Edits to a minibinder against Hydrophobic surface binding protein A

The target was Hydrophobic surface binding protein A from the Hyaloscypha hepaticicola/Rhizoscyphus ericae species complex.

Target sequence: MQIFTSLFPLFLSSTLVFSTPIAKRVDNTAKVLGDFSIITRNVQHLSGNLASFVKSPSIGIKTFSSHFSDLNDHLAVTTSDTVAVGSFNTMDSQSVANAAATFAQDALTFLIALISDENAIAAAGQKSLVLGYLNTGNVATLNLFTALENSVNENELDTLSVAQEELQAAFTNSISAYS

Starting binder sequence: MEEFEKILKKYETEEPKDVLLEIGEFFDDNPNLSPEEKKEILEKGKDIIKEILEEHPDAVKEIKDSNPEKVYEIHDFFVEMDDEFIKLFEKILN

Predicted starting complex, target first:
């Protein structure tokens, strides 16, 4: 328990940058929560990129495609990490369910804006591209919420179910708009 | 906001490409800015970004070659906030 503190020019030199031995123990819940930070950040980027994609499609498509591809890939990583935990304790279930609800709310906001911009995106010739990302994201999101519901304490199932219902409806509506 | 203003002050003393990289990192790290924060950032940064696009296009192209995502994040923000930037970026990035 040696944070010692001891040495001021020292902080940068010593304990905090070290080490693969620390990797001996990985907090599986912390990994899943980190995954949620990443996918939530990807969704926030997508919301921010959307106006530029509409206004300047030839340039804006680059960030939009990059962040949507990264989101879809990392949804799969989050699912795999959730499965690897197997079963969250009560406190961790609450943290994970709250992270999932936050992600779902941000994703819902993005999907609503994406539906709103369908005409402009179709006029730019990008309707099929966006539909492809939506179809992949829809499946990846379903797999994630299935894994979460199999892994969290039952007290959190209602939180996850509500978030999943809203998000799946938004994906369904978005896919319909882009079909 | 203090972070963004500190980056802009570096334009007085540092290379335009280094300032652009830091601005791109700022946007990459802050995807959830409020409308009020966005307006403040635009007001404070638009003249510097416009000057870099007009007077230092080689700095923009250098970053496009090495860290393209940083340029595209800057593009996305300023194009969202002010249509004037659409043509300025297209001239360099197309």
């Amino acid at each position: 328990m040696q944070i010692f503190t001891s040495l001021f020019p020292l902080f940068l030199s010593s304990t905090l940058v070290f080490s693969t031995p620390i990797a001996k123990r990985v907090d599986n819940t912390a990994k899943v929560l980190g995954d949620f930070s990443i996918i939530t950040r990807n969704v926030q980027h997508l919301s921010g990129n959307l106006a530029s994609f509409v206004k300047s499609p030839s340039i804006g498509i680059k960030t939009f495609s990059s962040h949507f591809s990264d989101l879809n890939d990392h949804l799969a990583v989050t699912t795999s990490d959730t499965v690897a935990v197997g079963s969250f304790n009560t406190m961790d279930s609450q943290s994970v369910a709250n992270a999932a609800a936050t992600f779902a709310q941000d994703a819902l906001t993005f999907l609503i804006a994406l539906i709103s911009d369908e005409n402009a995106i179709a006029a730019a010739g990008q309707k099929s591209l966006v539909l492809g990302y939506l179809n992949t994201g829809n499946v990846a999101t379903l797999n994630l919420f299935t894994a979460l519901e199999n892994s969290v304490n039952e007290n959190e199932l209602d939180t996850l179910s509500v978030a999943q219902e809203e998000l799946q409806a938004a994906f369904t509506n978005s896919i319909s708009a882009y079909s | 906001m203090e972070e963004f203003e500190k980056i802009l002050k570096k334009y007085e003393t540092e290379e335009p490409k280094d300032v652009l990289l830091e601005i791109g990192e700022f946007f990459d790290d802050n995807p959830n800015l409020s409308p009020e924060e966005k307006k403040e950032i635009l007001e404070k940064g638009k003249d510097i970004i416009k000057e870099i696009l007009e007077e230092h296009p080689d700095a923009v192209k250098e970053i496009k070659d090495s860290n393209p995502e940083k340029v595209y994040e800057i593009h996305d923000f300023f194009v969202e906030m002010d249509d004037e930037f659409i043509k300025l970026f297209e001239k360099i990035l197309n």

Every structure and outcome described here rests on computed predictions, not on measurement.

1. Tyrosine in place of binder Asp76, with glutamine in place of Asp83, was strongly disfavored by the calculation. Asp76 had hydrogen-bonded to target Asn49, Ser52 and Thr63, and Asp83 had formed a salt bridge with target Lys55. The variant could not be placed reliably, plausibly because a bulky ring fitted that polar site poorly and glutamine lacked the complementary charge.

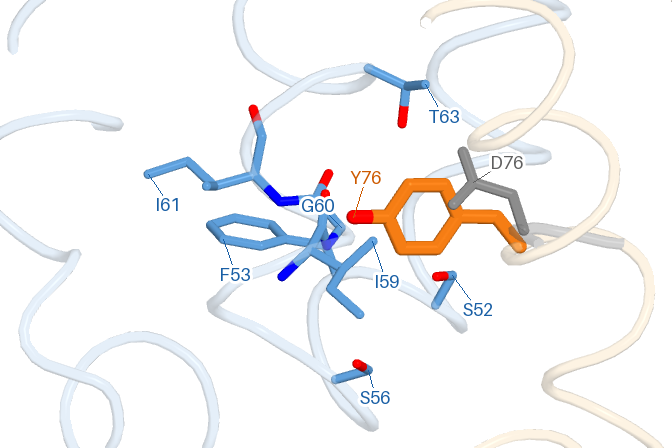
Tyrosine (orange) in place of binder Asp76 (gray) is overlaid on the earlier pose, with target residues in blue, including Ser52, Ile59 and Thr63. Dashes in these pictures mark polar contacts in a single prediction; the text follows the consensus of the predictions, so the two can differ.

2. With glycine in place of Val79 and alanine in place of Met81, predicted binding was much weaker. Binder Val79 had rested against target Ser52 and Lys55, whereas Met81 had no lasting contact. No dependable binding mode emerged; glycine may have both removed packing and loosened the helix.

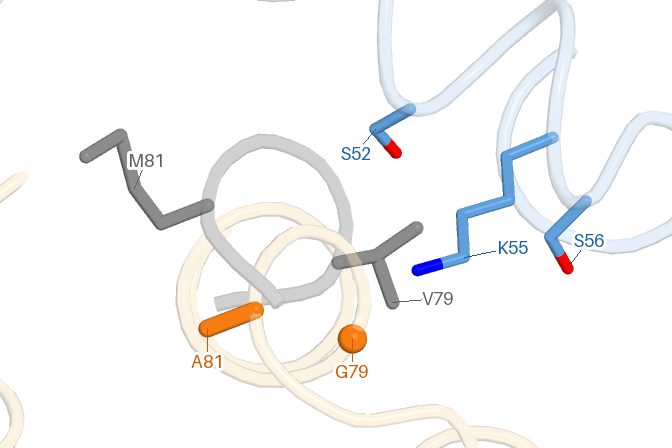
Glycine and alanine in place of binder Val79 and Met81 appear with target Ser52, Lys55 and Ser56.

3. Threonine in place of Phe89 and glutamine in place of Glu90 came out far behind in the prediction. Both original residues had only grazed target Ile59, with Glu90 also brushing target Ser56. Such marginal contacts did not explain why the variant's placement became uncertain.

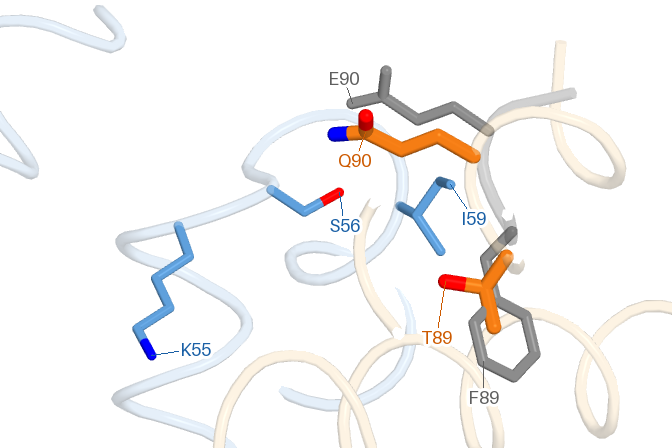
Threonine and glutamine in place of binder Phe89 and Glu90 are overlaid on the earlier pose beside target Lys55, Ser56 and Ile59.

4. Histidine in place of Glu69 and proline in place of Lys70 increased predicted affinity. Neither original residue had engaged the target steadily. His69 now lightly touched target Thr63 and His67, Pro70 made no lasting contact, and binder His75 lost its hydrogen bond to target Ser52. Proline may have steadied the start of its helix, but the two effects could not be separated. Both edits entered the parent sequence.

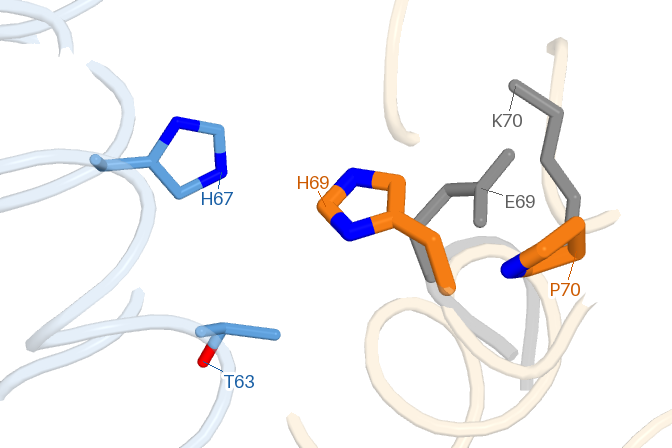
Histidine and proline in place of binder Glu69 and Lys70 appear with target Thr63 and His67.

5. Valine in place of Pro31, with tyrosine in place of Glu90, was expected to reduce affinity greatly. Valine kept the proline's packing against target Gln44 and His45 but not Arg41, while Tyr90 settled against target Ile59. Binder Asn32, Val79 and Asn94 also lost contacts, suggesting that the new packing came at a wider cost.

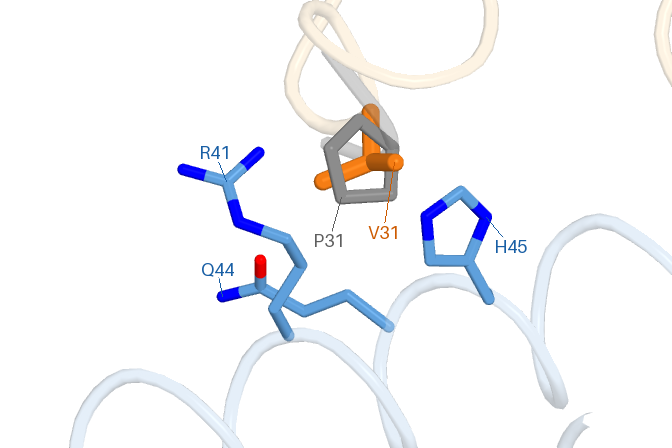
Valine in place of binder Pro31 is shown with target Arg41, Gln44 and His45.

6. Aspartate in place of Phe27 and glutamine in place of Leu93 sharply decreased predicted affinity. Phe27 had skimmed target His45, and Leu93 had lain against target Ile59. The complex was no longer well defined, perhaps because polar replacements weakened hydrophobic packing, either there or within the binder.

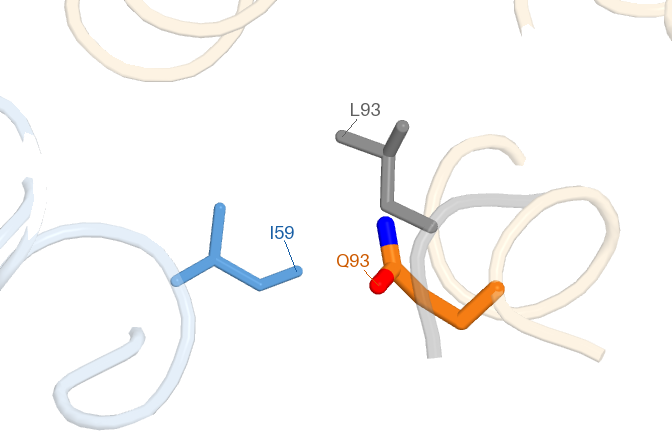
Glutamine in place of binder Leu93 is overlaid on the earlier pose beside target Ile59.

7. The variant with arginine in place of Glu73 and tyrosine in place of Asp76 fell far behind in the prediction. The two acids had hydrogen-bonded to the target, Glu73 to His67 and Asp76 to Asn49, Ser52 and Thr63. As in variant 1, no reliable arrangement was found, which cast suspicion on the shared tyrosine without isolating it.

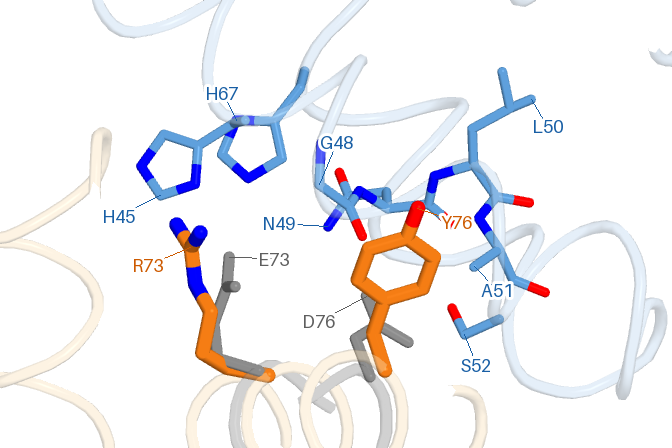
Arginine and tyrosine in place of binder Glu73 and Asp76 are overlaid on the earlier pose near target His45, Asn49, Ser52 and His67.

8. Threonine in place of Asp28, with asparagine in place of Val79, was heavily disfavored by the calculation. Asp28 had shared a backbone hydrogen bond with target His45, and Val79 had packed against target Ser52 and Lys55. The binder's position became uncertain, possibly because both replacements suit helices poorly.

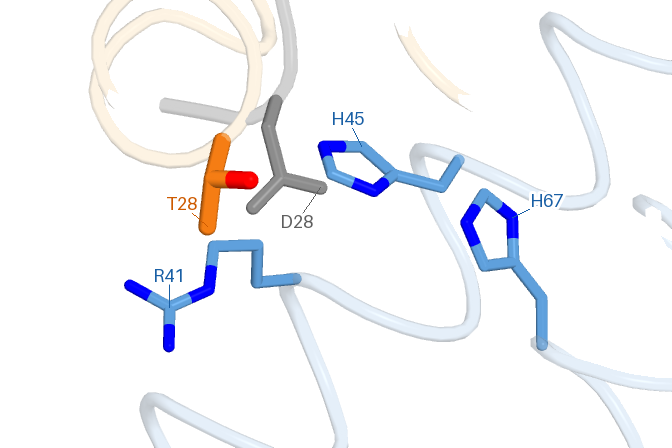
Threonine in place of binder Asp28 appears with target Arg41, His45 and His67.

9. With asparagine in place of Pro31 and threonine in place of Asp76, predicted binding was far weaker. Pro31 had leaned on target Arg41, Gln44 and His45, and the variant gave no trustworthy complex for comparison. Asparagine may have relaxed the loop, while threonine probably could not reproduce the aspartate's hydrogen bonds.

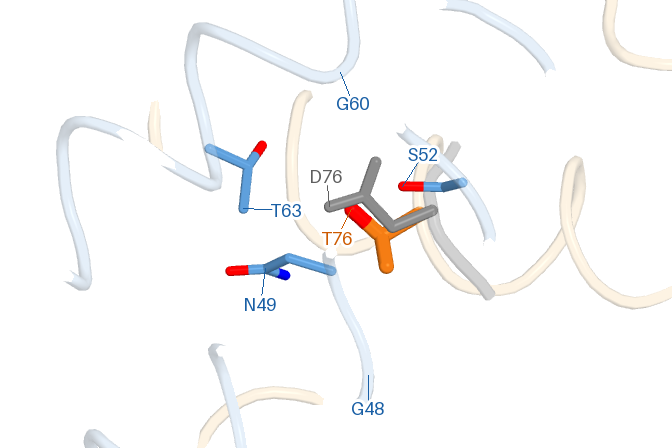
Threonine in place of binder Asp76 is shown near target Asn49, Ser52 and Thr63.

10. Tyrosine in place of His69 and aspartate in place of Glu80 greatly decreased predicted affinity. Tyr69 gained packing against target Ser66 and His67 and a hydrogen bond to the latter. Asp80 kept the backbone hydrogen bond to target Lys55 but no longer reached target Ala51, and binder Asn94 left target Ile59. These losses may have outweighed the gains.

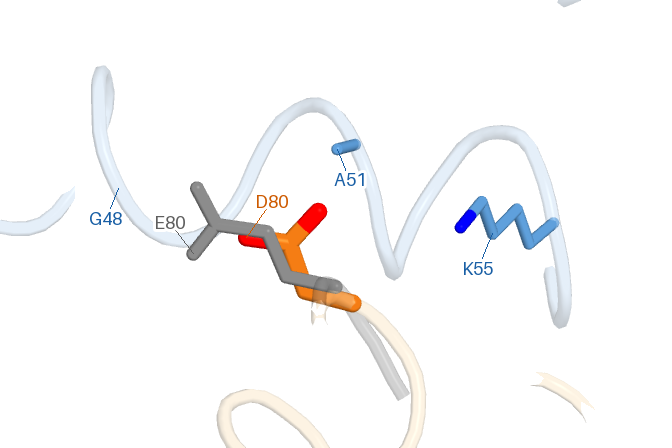
Aspartate in place of binder Glu80 appears with target Gly48, Ala51 and Lys55.

11. Leucine in place of Phe27, with threonine in place of His75, was expected to reduce affinity substantially. Phe27 had been marginal at target His45, whereas His75 had rested on target Ile59. No convincing binding mode remained, and the smaller side chains may have left gaps where the rings had been.

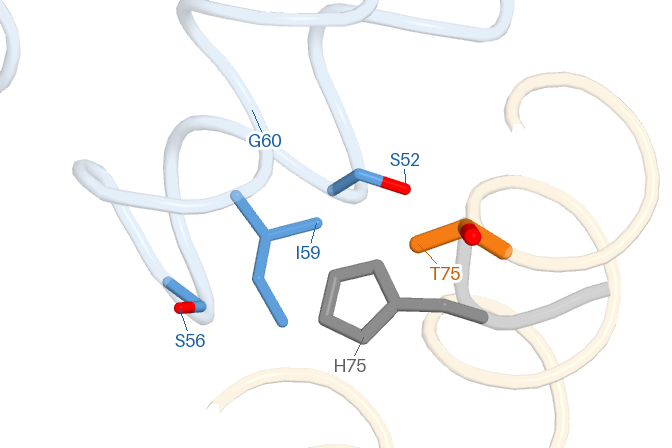
Threonine in place of binder His75 is shown near target Ser52, Ser56 and Ile59.

12. Histidines in place of both Phe27 and Asp28 came out far behind in the prediction. Both positions had bordered target His45, Asp28 through a backbone hydrogen bond, and the variant could not be positioned with confidence. Phe27 made so little contact that any role it had was probably in supporting the binder's fold.

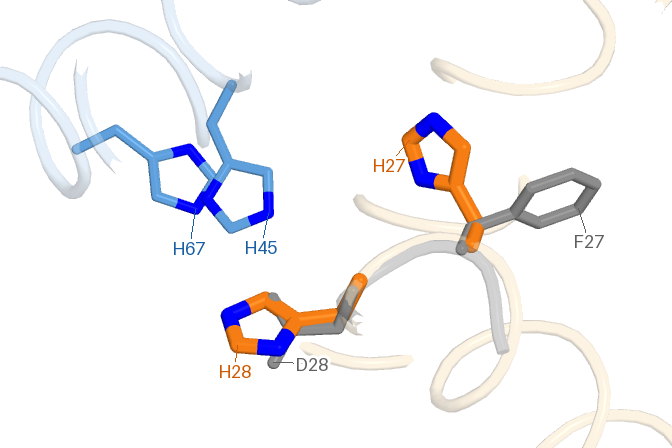
Histidines in place of binder Phe27 and Asp28 appear with target His45 and His67.

13. Phenylalanine in place of Leu42, with isoleucine in place of Val71, was favored by the calculation. Neither position held a steady target contact before or after, but binder Asp28 gained a salt bridge with target Arg41. The larger hydrophobic side chains may have adjusted the binder's internal packing. Both edits were carried into the parent sequence.

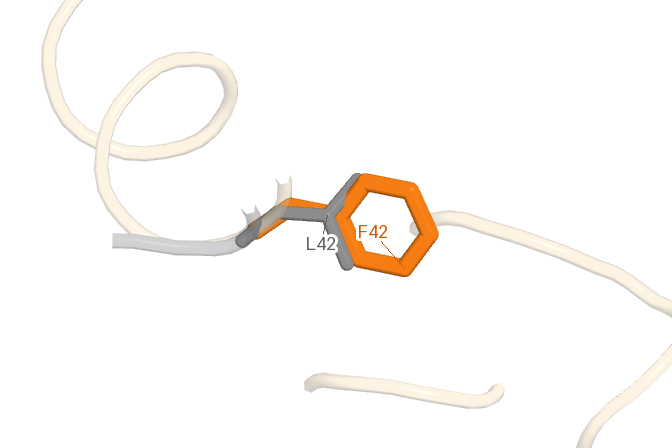
Phenylalanine in place of binder Leu42 is shown, with no target residue near enough to draw.

14. With lysine in place of Phe27 and arginine in place of Glu80, predicted affinity decreased steeply. Lys27 still only brushed target His45. Arg80 extended the packing from target Ala51 to Gly48 and Ser52 and hydrogen-bonded to the Gly48 backbone. However, binder Asp28 lost its salt bridge, and Asp76 and Val79 lost hydrogen bonds to target Thr63 and Lys55, respectively. The established polar contacts appeared to matter more than the added ones.

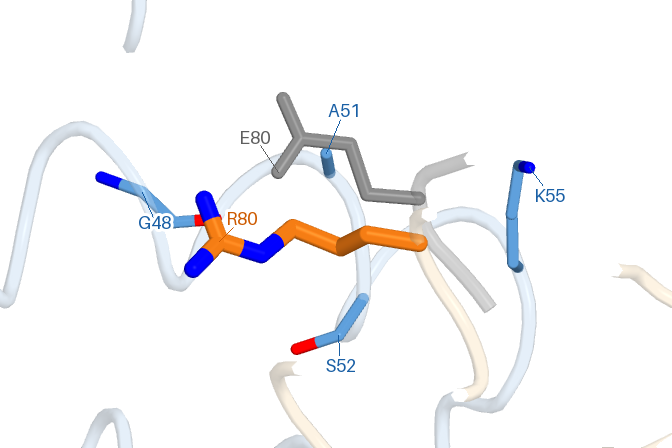
Arginine in place of binder Glu80 appears with target Gly48, Ala51, Ser52 and Lys55.

15. Phenylalanine in place of Pro31 and lysine in place of Glu73 made predicted binding weaker. Phe31 added target Arg41 to the loop's packing, while Lys73 kept the hydrogen bond to target His67 and also reached target His45 and Thr63. Binder Asn32 gained a hydrogen bond to target Gln44, and Val79 lost its backbone bond to target Lys55. These changes, mostly gains, did not readily explain the result.

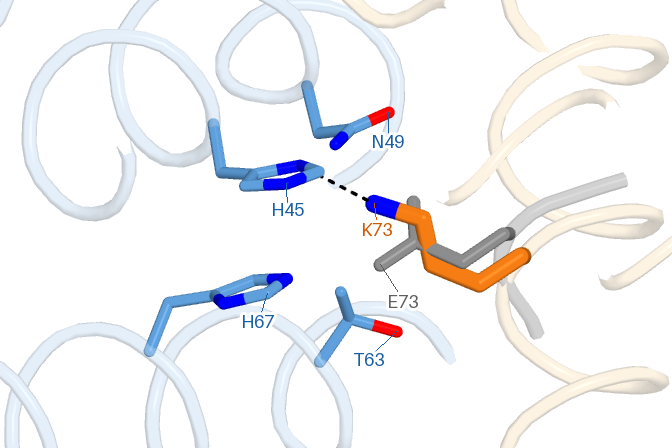
Lysine in place of binder Glu73 is shown with target His45, Asn49, Thr63 and His67.

16. Tryptophan in place of Tyr72, with arginine in place of Phe89, was strongly disfavored by the calculation. Tyr72 had lain against target Ile59 and Lys62, with Phe89 at the fringe of Ile59. The variant had no well-defined placement; the larger ring may have crowded the interface, or the charge may have disturbed hydrophobic packing.

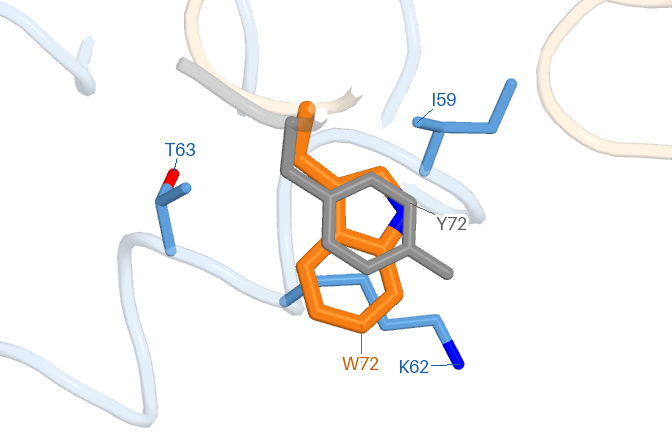
Tryptophan in place of binder Tyr72 is overlaid on the earlier pose beside target Ile59, Lys62 and Thr63.

17. Valine in place of Ile74 and asparagine in place of Asp82 came out ahead in the prediction. Neither site contacted the target steadily in either form. Elsewhere, binder His69 now packed against target His67, and Glu73 gained a hydrogen bond to target Asn49, suggesting that their helix sat a little differently. Both edits joined the parent sequence.

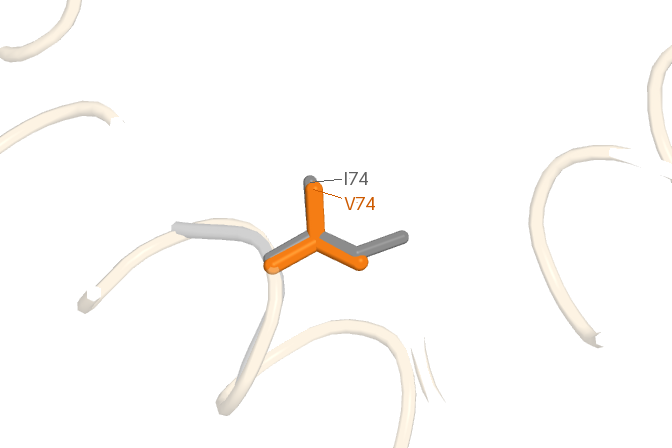
Valine in place of binder Ile74 is shown, with no target residue near enough to draw.

Variant 17 was the best design overall, with predicted binding far stronger than at the start and a confidently modelled interface. It carried Phe42, His69, Pro70, Ile71, Val74 and Asn82.

Final binder sequence: MEEFEKILKKYETEEPKDVLLEIGEFFDDNPNLSPEEKKEIFEKGKDIIKEILEEHPDAVKEIKDSNPHPIYEVHDFFVEMNDEFIKLFEKILN

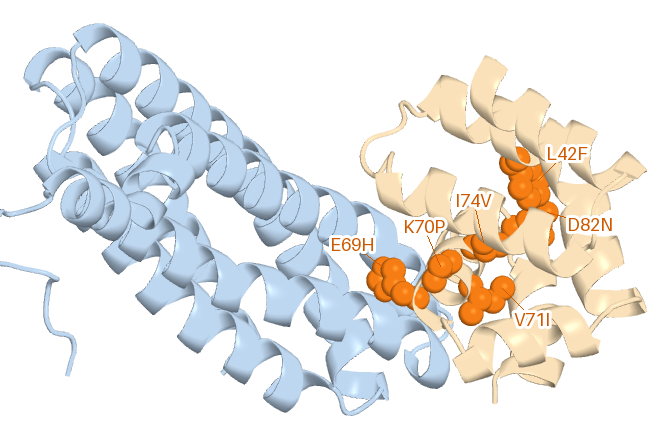
The whole final complex is shown with the target in pale blue, the binder in pale orange and side chains that differ from the start as orange spheres.

The predictions favored a binder that met this target's polar and basic residues with acids: Asp76 at target Asn49, Ser52 and Thr63; Glu73 at target Asn49 and His67; Asp28 and Asp29 at target Arg41; and Asp83 at target Lys55. They also favored ring or aliphatic side chains around target Ile59, supplied by Tyr72, His75 and Leu93. Compact Val79 fitted against target Ser52 and Lys55, Glu80 was long enough to reach target Ala51, and rigid Pro31 lay against target Gln44 and His45.

Variants were disfavored when they replaced Asp76, reversed the charge of Glu73 or Glu80, or gave up Phe27, Pro31, Val79 or Phe89, even where new contacts formed. Because edits always came in pairs, these preferences remain inferences. Predicted gains came from preserving the main contact residues and adjusting positions at the edge of the interface or away from it.